# Mutating a minibinder against a YhcH/YjgK/YiaL family protein

The target is a YhcH/YjgK/YiaL family protein from Lactobacillaceae.

Target sequence: MFISNKSDSTATFLSNIPALKPVFDFLKNTDLSSLELGKHDISAGIFANVQEYDTKEEKLGRWESHKKYIDFQYIISGQERIKTTSNSKLTLKDDELDKKDALYYEKYQGSTSLIELHQDDFGVFLPEDAHEACLNLDSVSHVKKAVIKIPYSLLF

Starting binder sequence: MTPLEILEELLRAARRAAARGGTAAAYREISRLFRRFQREVAVPYEIAIPSDVYPSDLEAFVDVLRDVRAEVRQ

Here is the predicted structure of the unmutated complex.
Amino acid sequence: MFISNKSDSTATFLSNIPALKPVFDFLKNTDLSSLELGKHDISAGIFANVQEYDTKEEKLGRWESHKKYIDFQYIISGQERIKTTSNSKLTLKDDELDKKDALYYEKYQGSTSLIELHQDDFGVFLPEDAHEACLNLDSVSHVKKAVIKIPYSLLF
Amino acid sequence: MTPLEILEELLRAARRAAARGGTAAAYREISRLFRRFQREVAVPYEIAIPSDVYPSDLEAFVDVLRDVRAEVRQ
């Protein structure tokens, strides 16, 4: 898991990984504020899912992880909280890998990492990085987000 | 509109976009309806839905909405 800002050293480090360079080129060369909602193909099976929503209270959150794709979640505007922990600590509830590349988990009361993402912050979630996303910080926020899906096989 | 009517309108918009390919206008309509669904259906009825299905896979999104509709009808 990586948590950074577009201007920070972790972003520069990641941008030097050849398989990730197209992701950072897309982010650099695109006017994100005007980027249309929906799916945008990038290269090599990498695509961006651009979405817009209201954040929610944790009781409406859902723990999930993915196997085929790595999530690169980039906040274009607004802010949200994401909770994360190793999926090895969670109890599987629903297996939707074939339909949606998703595993869904039971609510979890144990230790988690609390991540706060603001505009131009991003999180990178590998298959073991289960997350409960789109949560309120203090109050409801209107979020525009690019979820860039990176084939796991491109890196591993 | 009732919760079911809001959900049906969102489902119809998602199905049209899935069948025809998503245009910018189609995704904006879905976004508007989804935010209305969040405020008027998901929150009051405590419906949890996957946060990253919409709108990257419109067919998967349609399937999720059909499941929610079945739940709301009960």

Every structure and binding effect described here is a model prediction, and experiments could tell a different story.

## Helix 2 and its surroundings

The first candidate carries R28E in the binder's helix 2, and the predicted effect is negative. In the starting design, R28 forms a salt bridge with target E36. Glutamate would turn that attraction into repulsion, which is a plausible cause, although the mutant cannot be placed reliably on the target. The starting design remains the current lead.

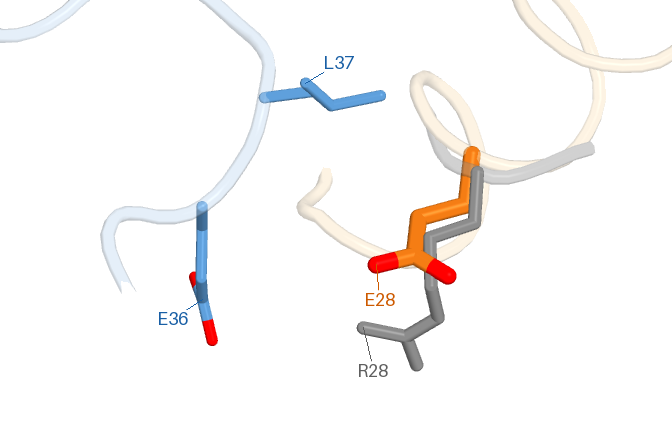
Binder mutation R28E beside target E36 and L37, with the old side chain in gray, the new one in orange and target residues in blue. In every panel, a dashed line is a polar contact in that particular model; some don't hold up in repeat predictions, and the text doesn't count them.

Pairing R28E with R39K, further along the same helix, has a strongly negative predicted effect. Binder R39 only grazes target D54, and lysine keeps its charge with less reach and less capacity for hydrogen bonding. Since the pair fares worse than R28E alone, R39K may add a cost, but there is no dependable model of the complex to show how.

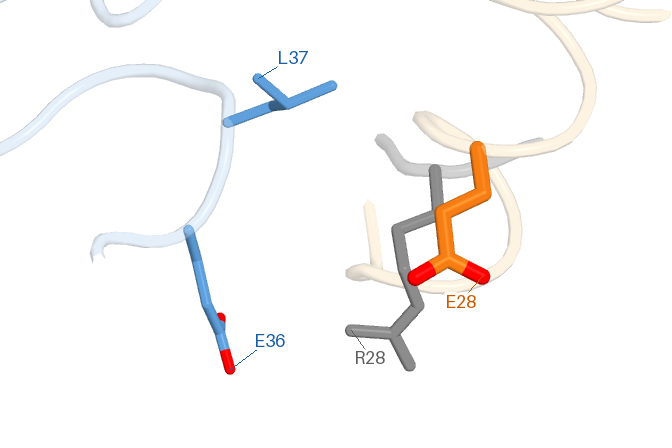
Binder mutation R28E, shown with target E36 and L37.

For R15E, in helix 1, the predicted effect is neutral. Neither arginine nor glutamate makes lasting contact with the target from here. Elsewhere, binder D52 settles against target Y104 and binder R35 loses its salt bridge to target D54, with little net consequence. The mutation is not kept.

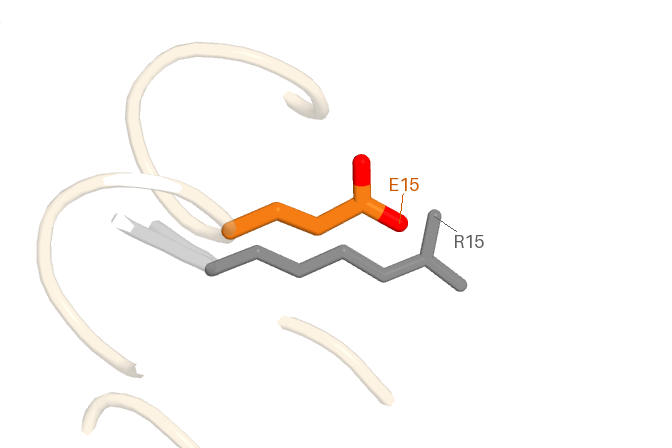
Binder mutation R15E, with no target residue near enough to draw.

F34Y, back in helix 2, also comes out about neutral in the prediction. Either ring lies against target Y53, so the aromatic contact survives and the added hydroxyl appears to contribute little. The current lead keeps its phenylalanine.

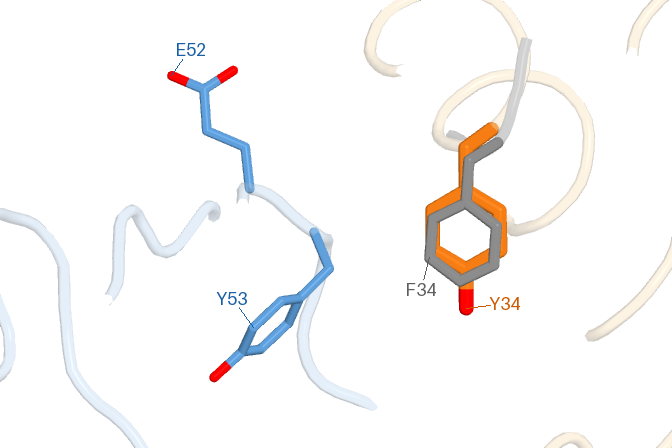
Binder mutation F34Y next to target E52 and Y53.

The next candidate combines R28I with I49V, in the loop after helix 2, and its predicted effect is negative. Isoleucine cannot reproduce the salt bridge to target E36, while valine shortens a side chain that only just reaches target K56 and R62. The binding geometry becomes uncertain, and either mutation could be responsible.

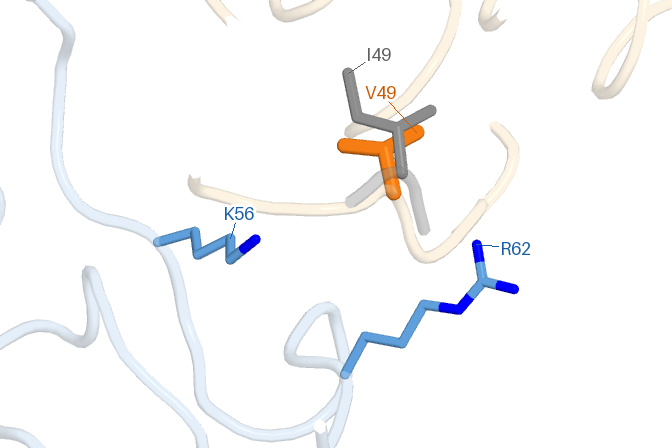
Binder mutation I49V near target K56 and R62.

A25G and A42L, toward opposite ends of helix 2, together have a strongly positive predicted effect. Position 25 has no persistent target contact before or after, and leucine at 42 brushes target L60 as lightly as alanine does. Binder R35 now rests against target D54 but loses its hydrogen bond to target H142. Packing is also lost between binder S51 and target C134, and between binder Y54 and target Q51.

These shifts do not explain so large a gain. The helix may seat itself differently, but that is an inference, and neither mutation can be credited alone. Both are carried forward in the new current lead.

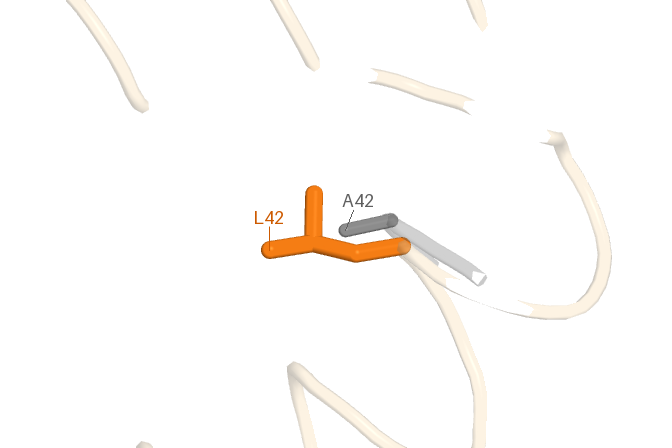
Binder mutation A42L, with no target residue within drawing distance.

## The loop and its flanking helices

With Y27L in helix 2 and Y54D in the loop, the predicted effect is large and negative. In the current lead, Y27 covers target L37 and G38, and the backbone of Y54 hydrogen-bonds to target Q51. Leucine gives up a flat ring suited to lying over a glycine, and aspartate brings a negative charge near target E52. Either could hurt, but the mutant's placement is too uncertain to tell.

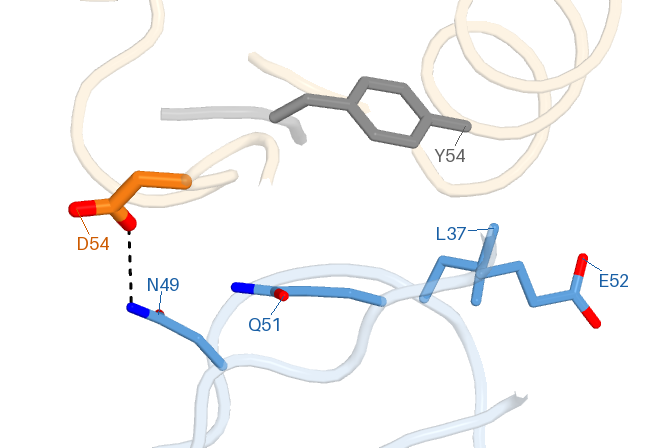
Binder mutation Y54D among target L37, N49, Q51 and E52.

R66E reverses a charge in helix 3, with a positive predicted effect. Neither side chain holds a contact with the target, so direct interactions offer no explanation. A more negative helix 3 might suit target K99 and K100, which lie against that helix, or the benefit might arise within the binder. The current lead now carries A25G, A42L and R66E.

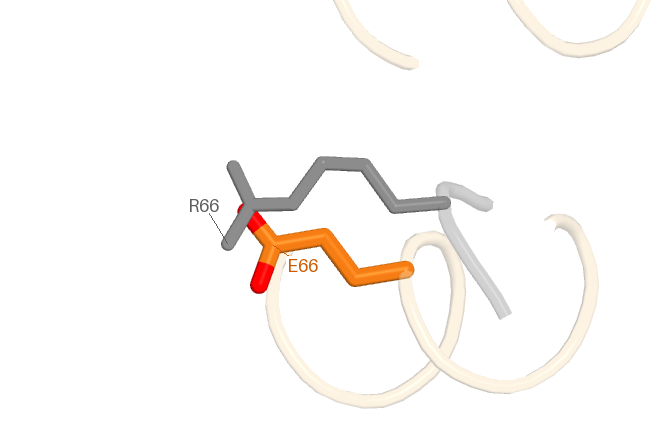
Binder mutation R66E, with no target residue close enough to appear.

A strongly negative effect is predicted for R28P with L42I, both in helix 2. By now R28 only skims target E36, so proline has little contact to lose, and isoleucine at 42 stays marginal to target L60. Elsewhere, binder V43 leaves target L60, while binder D52 loses hydrogen bonds to target N49 and H66 and gains one to Y104. Proline lacks the amide hydrogen that a helix uses, and branched isoleucine suits helices less than leucine, so a distortion may be spreading to the loop.

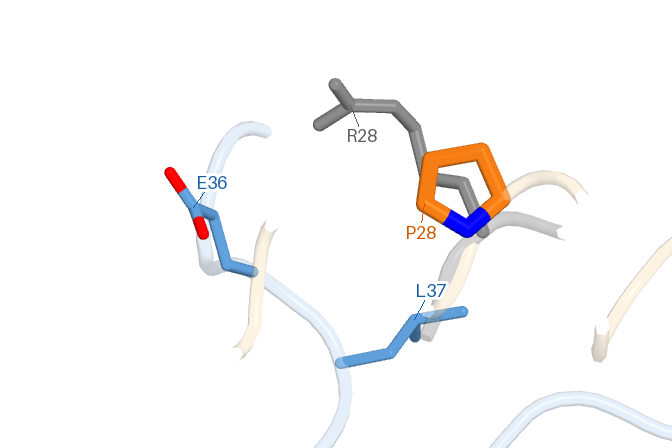
Binder mutation R28P beside target E36 and L37.

The loop mutation S51R is strongly negative in its predicted effect. Serine hydrogen-bonds to target E64 through its hydroxyl, and to target Q51 and E64 through its backbone. Arginine instead forms salt bridges with target E64 and D71 and leans on C134, but also approaches the positive charge of target K145. Binder D52 loses its backbone bond to target N49, and binder S56 comes away from target K39. The new salt bridges apparently cannot repay what a bulky side chain does to the loop's fit.

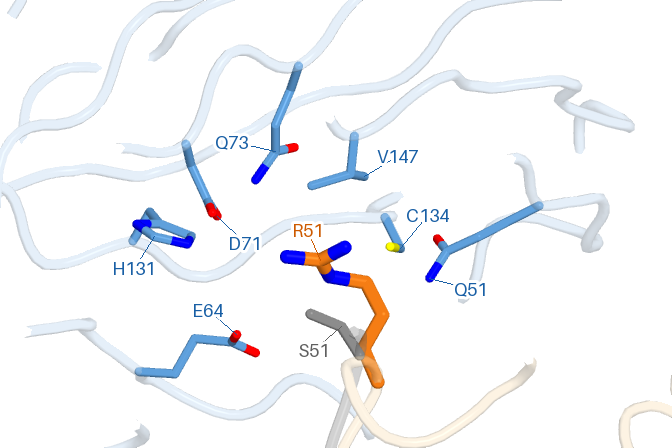
Binder mutation S51R surrounded by target residues including Q51, E64, D71 and C134.

Y54M, also in the loop, has a large negative predicted effect. In the current lead, Y54 bonds through its backbone to target N49 and Q51, and through its side chain to the backbone of target E52. Methionine has no hydroxyl and simply lies against target Q51 and Y53. Binder S51 and D52 lose their backbone bonds to target Q51 and N49 respectively, and binder V43 leaves target L60. This suggests that tyrosine helps hold the whole segment in register.

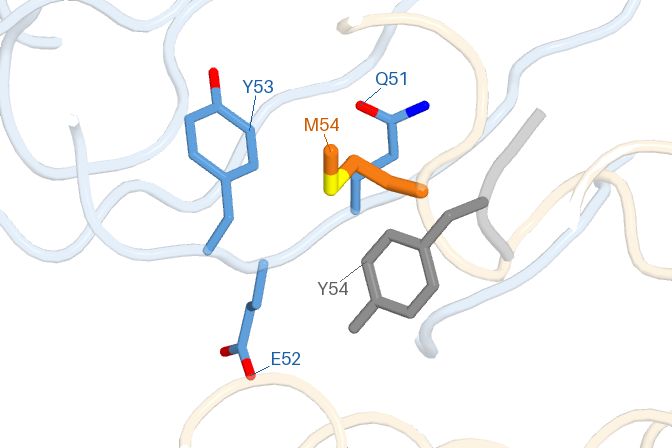
Binder mutation Y54M with target Q51, E52 and Y53.

When S31H in helix 2 is combined with A48Y in the loop, the predicted effect is strongly negative. Binder S31 hydrogen-bonds to target E52, and binder A48 sits against target L60. Replacing these small residues with rings could crowd the interface, although no trustworthy arrangement emerges to locate a clash.

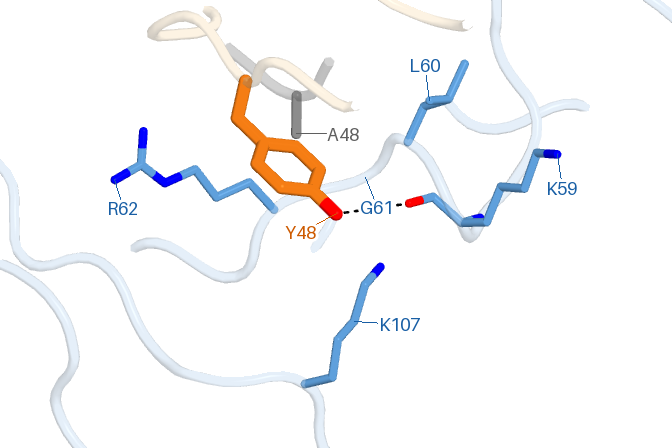
Binder mutation A48Y near target K59, L60, G61, R62 and K107.

The loop pair S51N and Y54P gives a negative predicted effect. Asparagine keeps hydrogen bonds to target E64 and adds others to target K56 and the backbone of R62, but the backbone bond to Q51 goes. Proline, with neither a hydroxyl nor an amide hydrogen, touches target N49 without making any of the tyrosine's bonds. Binder D52 also loses its backbone bond to N49, and binder Q38 and V43 lose packing against target Y53 and L60. Again, added side-chain contacts seem a poor exchange for the loop's backbone bonds.

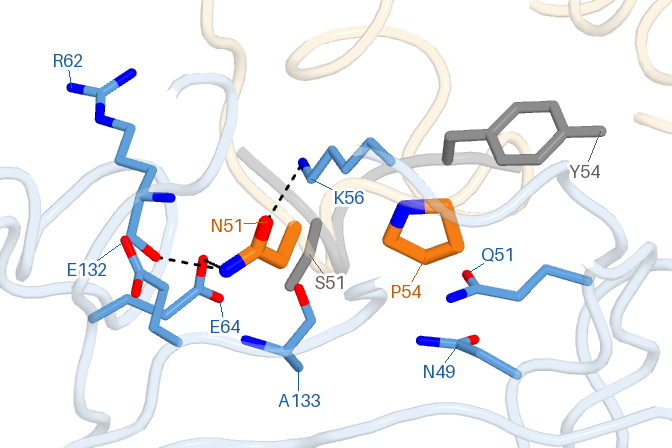
Binder mutations S51N and Y54P with target residues including N49, Q51, K56, R62 and E64.

For A24E in helix 2 together with E46R in the loop, the prediction is a large negative effect. Position 24 still touches target E36, but now sets one acid beside another. At 46, a salt bridge with target K59 becomes a meeting of positive charges. Binder V43 also loses target L60, and binder Y54 its bond to the target E52 backbone. Repulsion is a reasonable explanation, though each site's share is unknown.

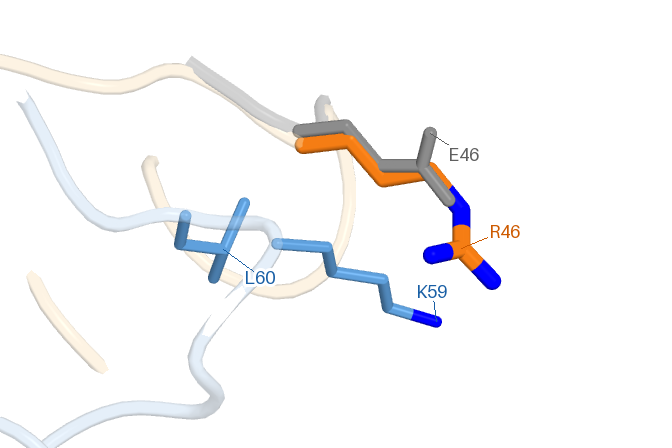
Binder mutation E46R beside target K59 and L60.

On its own, the loop mutation P55K produces a strongly negative predicted effect. Proline rests on target Q51 and restricts the backbone immediately after binder Y54. A flexible, charged lysine may forfeit both the fit and the rigidity, but the complex is too poorly defined to confirm this.

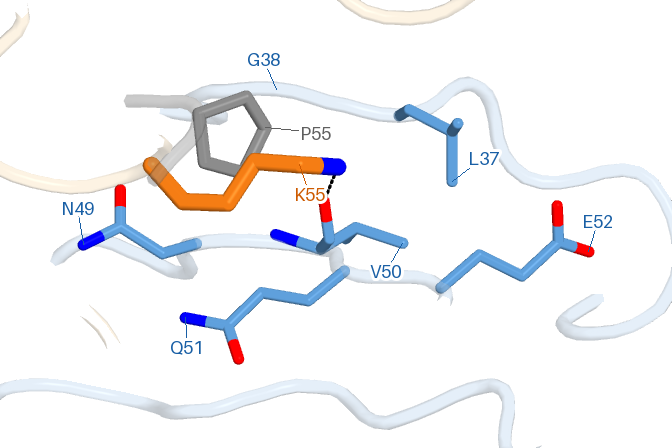
Binder mutation P55K among target L37, G38, N49, V50, Q51 and E52.

## Helix 2 along target L37, E52 and D54

R35K in helix 2 comes with I47Q in the loop, and their predicted effect is strongly negative. Arginine lies against target D54 and H142 and forms a salt bridge with D54. Lysine retains only the packing against D54, suggesting that charge alone cannot replace the broad guanidinium group. Position 47 stays at the fringe of target L60, while binder Y54 loses bonds to target N49 and E52. A contribution from I47Q cannot be excluded.

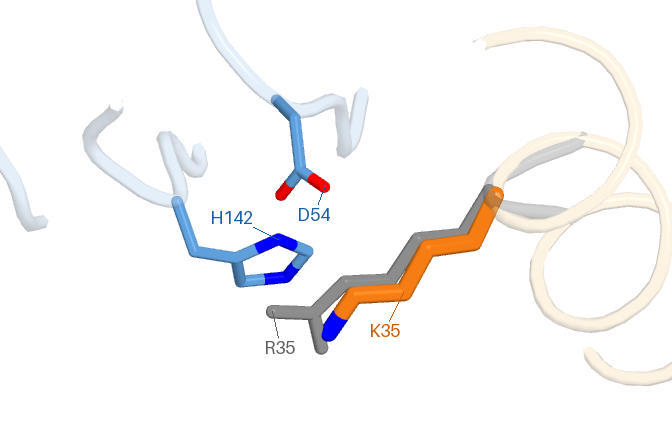
Binder mutation R35K with target D54 and H142.

Replacing two helix 2 arginines, through R28N and R35G, has a negative predicted effect. Neither new residue keeps a stable target contact, so the light touch on target E36 disappears along with the interactions at D54 and H142. Binder Y54 also loses its bond to the target E52 backbone. Position 35 gives up more, and glycine may loosen the helix, but the two mutations cannot be separated here.

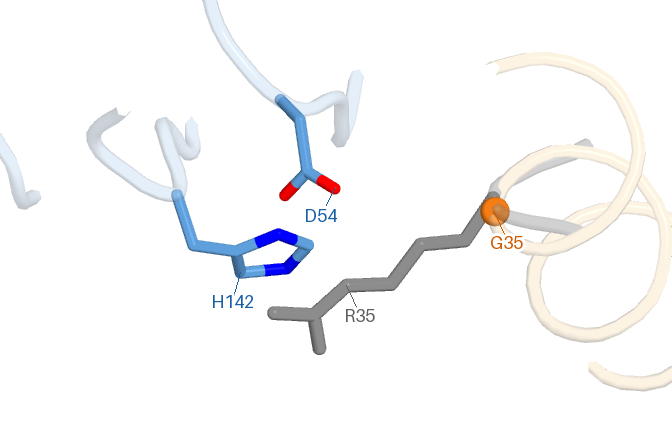
Binder mutation R35G near target D54 and H142.

The predicted effect of Y27N with S31F, a turn apart in helix 2, is negative. Asparagine stays against target L37 and bonds to its backbone, but no longer covers G38. Phenylalanine touches target L37, Q51 and E52 at the price of serine's hydrogen bond to E52. Further away, binder R39 loses the salt bridge it makes to target D54 in the current lead, binder V43 leaves target L60, and binder S51 loses its backbone bond to target Q51. The altered shapes may shift the helix.

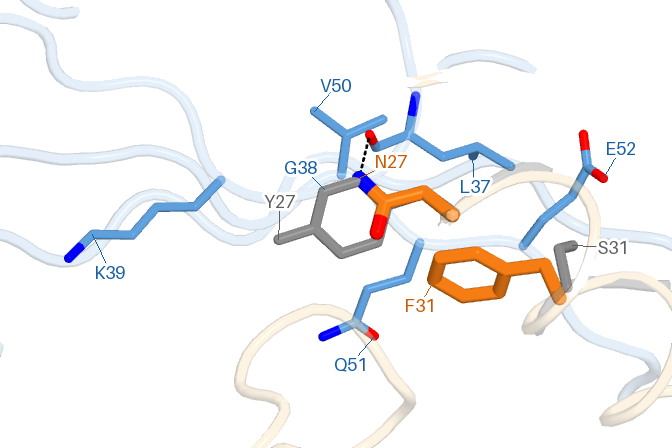
Binder mutations S31F and Y27N with target residues including L37, G38, Q51 and E52.

R28Y and R35K, both in helix 2, together give a negative predicted effect. Tyrosine finds no lasting partner. Lysine abandons target D54 and H142 for a salt bridge with target E52, while binder S31 and Y54 lose their hydrogen bonds to that same residue. The new pairing may therefore come at the expense of an existing network.

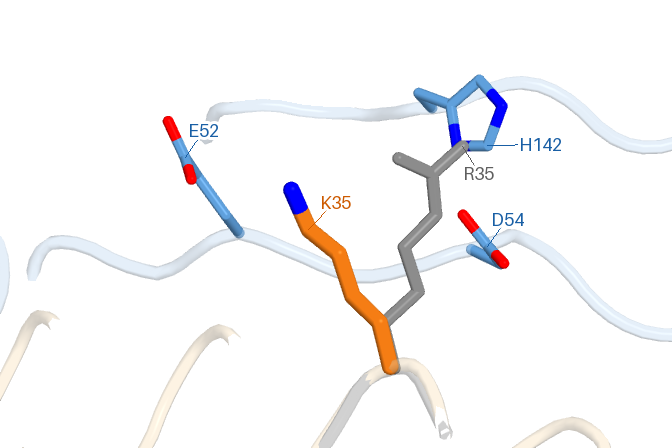
Binder mutation R35K with target E52, D54 and H142.

## The interface as a whole

The best design overall carries A25G, A42L and R66E. Their combined predicted effect relative to the start is strongly positive, and the interface is modelled with confidence.

Final binder sequence: MTPLEILEELLRAARRAAARGGTAGAYREISRLFRRFQREVLVPYEIAIPSDVYPSDLEAFVDVLEDVRAEVRQ

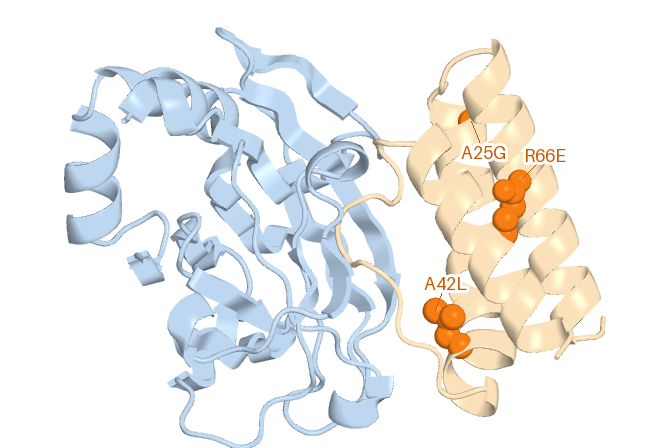
The whole final complex, with the target in pale blue, the binder in pale orange and side chains that differ from the start as orange spheres.

The predictions favor a binder loop that hydrogen-bonds through its backbone to target N49, Q51 and E64. That goes with a small serine at 51, a tyrosine at 54 reaching the target E52 backbone, and a proline at 55. Single mutations at each of these positions carry large predicted penalties. Within this segment, binder D52 bonds to target H66 and pairs with K149, despite lying close to the acidic E64 and D71.

Along helix 2, the favored pattern is an aromatic residue at 27 over target L37 and G38, a small hydrogen-bonding residue at 31 for target E52, either phenylalanine or tyrosine at 34 against target Y53, and arginines at 35 and 39 for target D54. Arginine is also preferred at 28, even though its contact with target E36 becomes faint. The compact, nonpolar binder residues V43 and A48 meet target L60, while binder acids E46 and D63 pair with target K59 and K99. Much of this rests on paired mutations or modelled contacts alone, so it is less certain.

The predictions disfavor acids facing target E36, a positive charge facing target K59, and bulky or backbone-altering replacements that disturb the loop's hydrogen bonds, even when they add contacts of their own. They favor keeping the main contact residues intact and adjusting positions with little or no target contact, here G25 together with L42, and E66.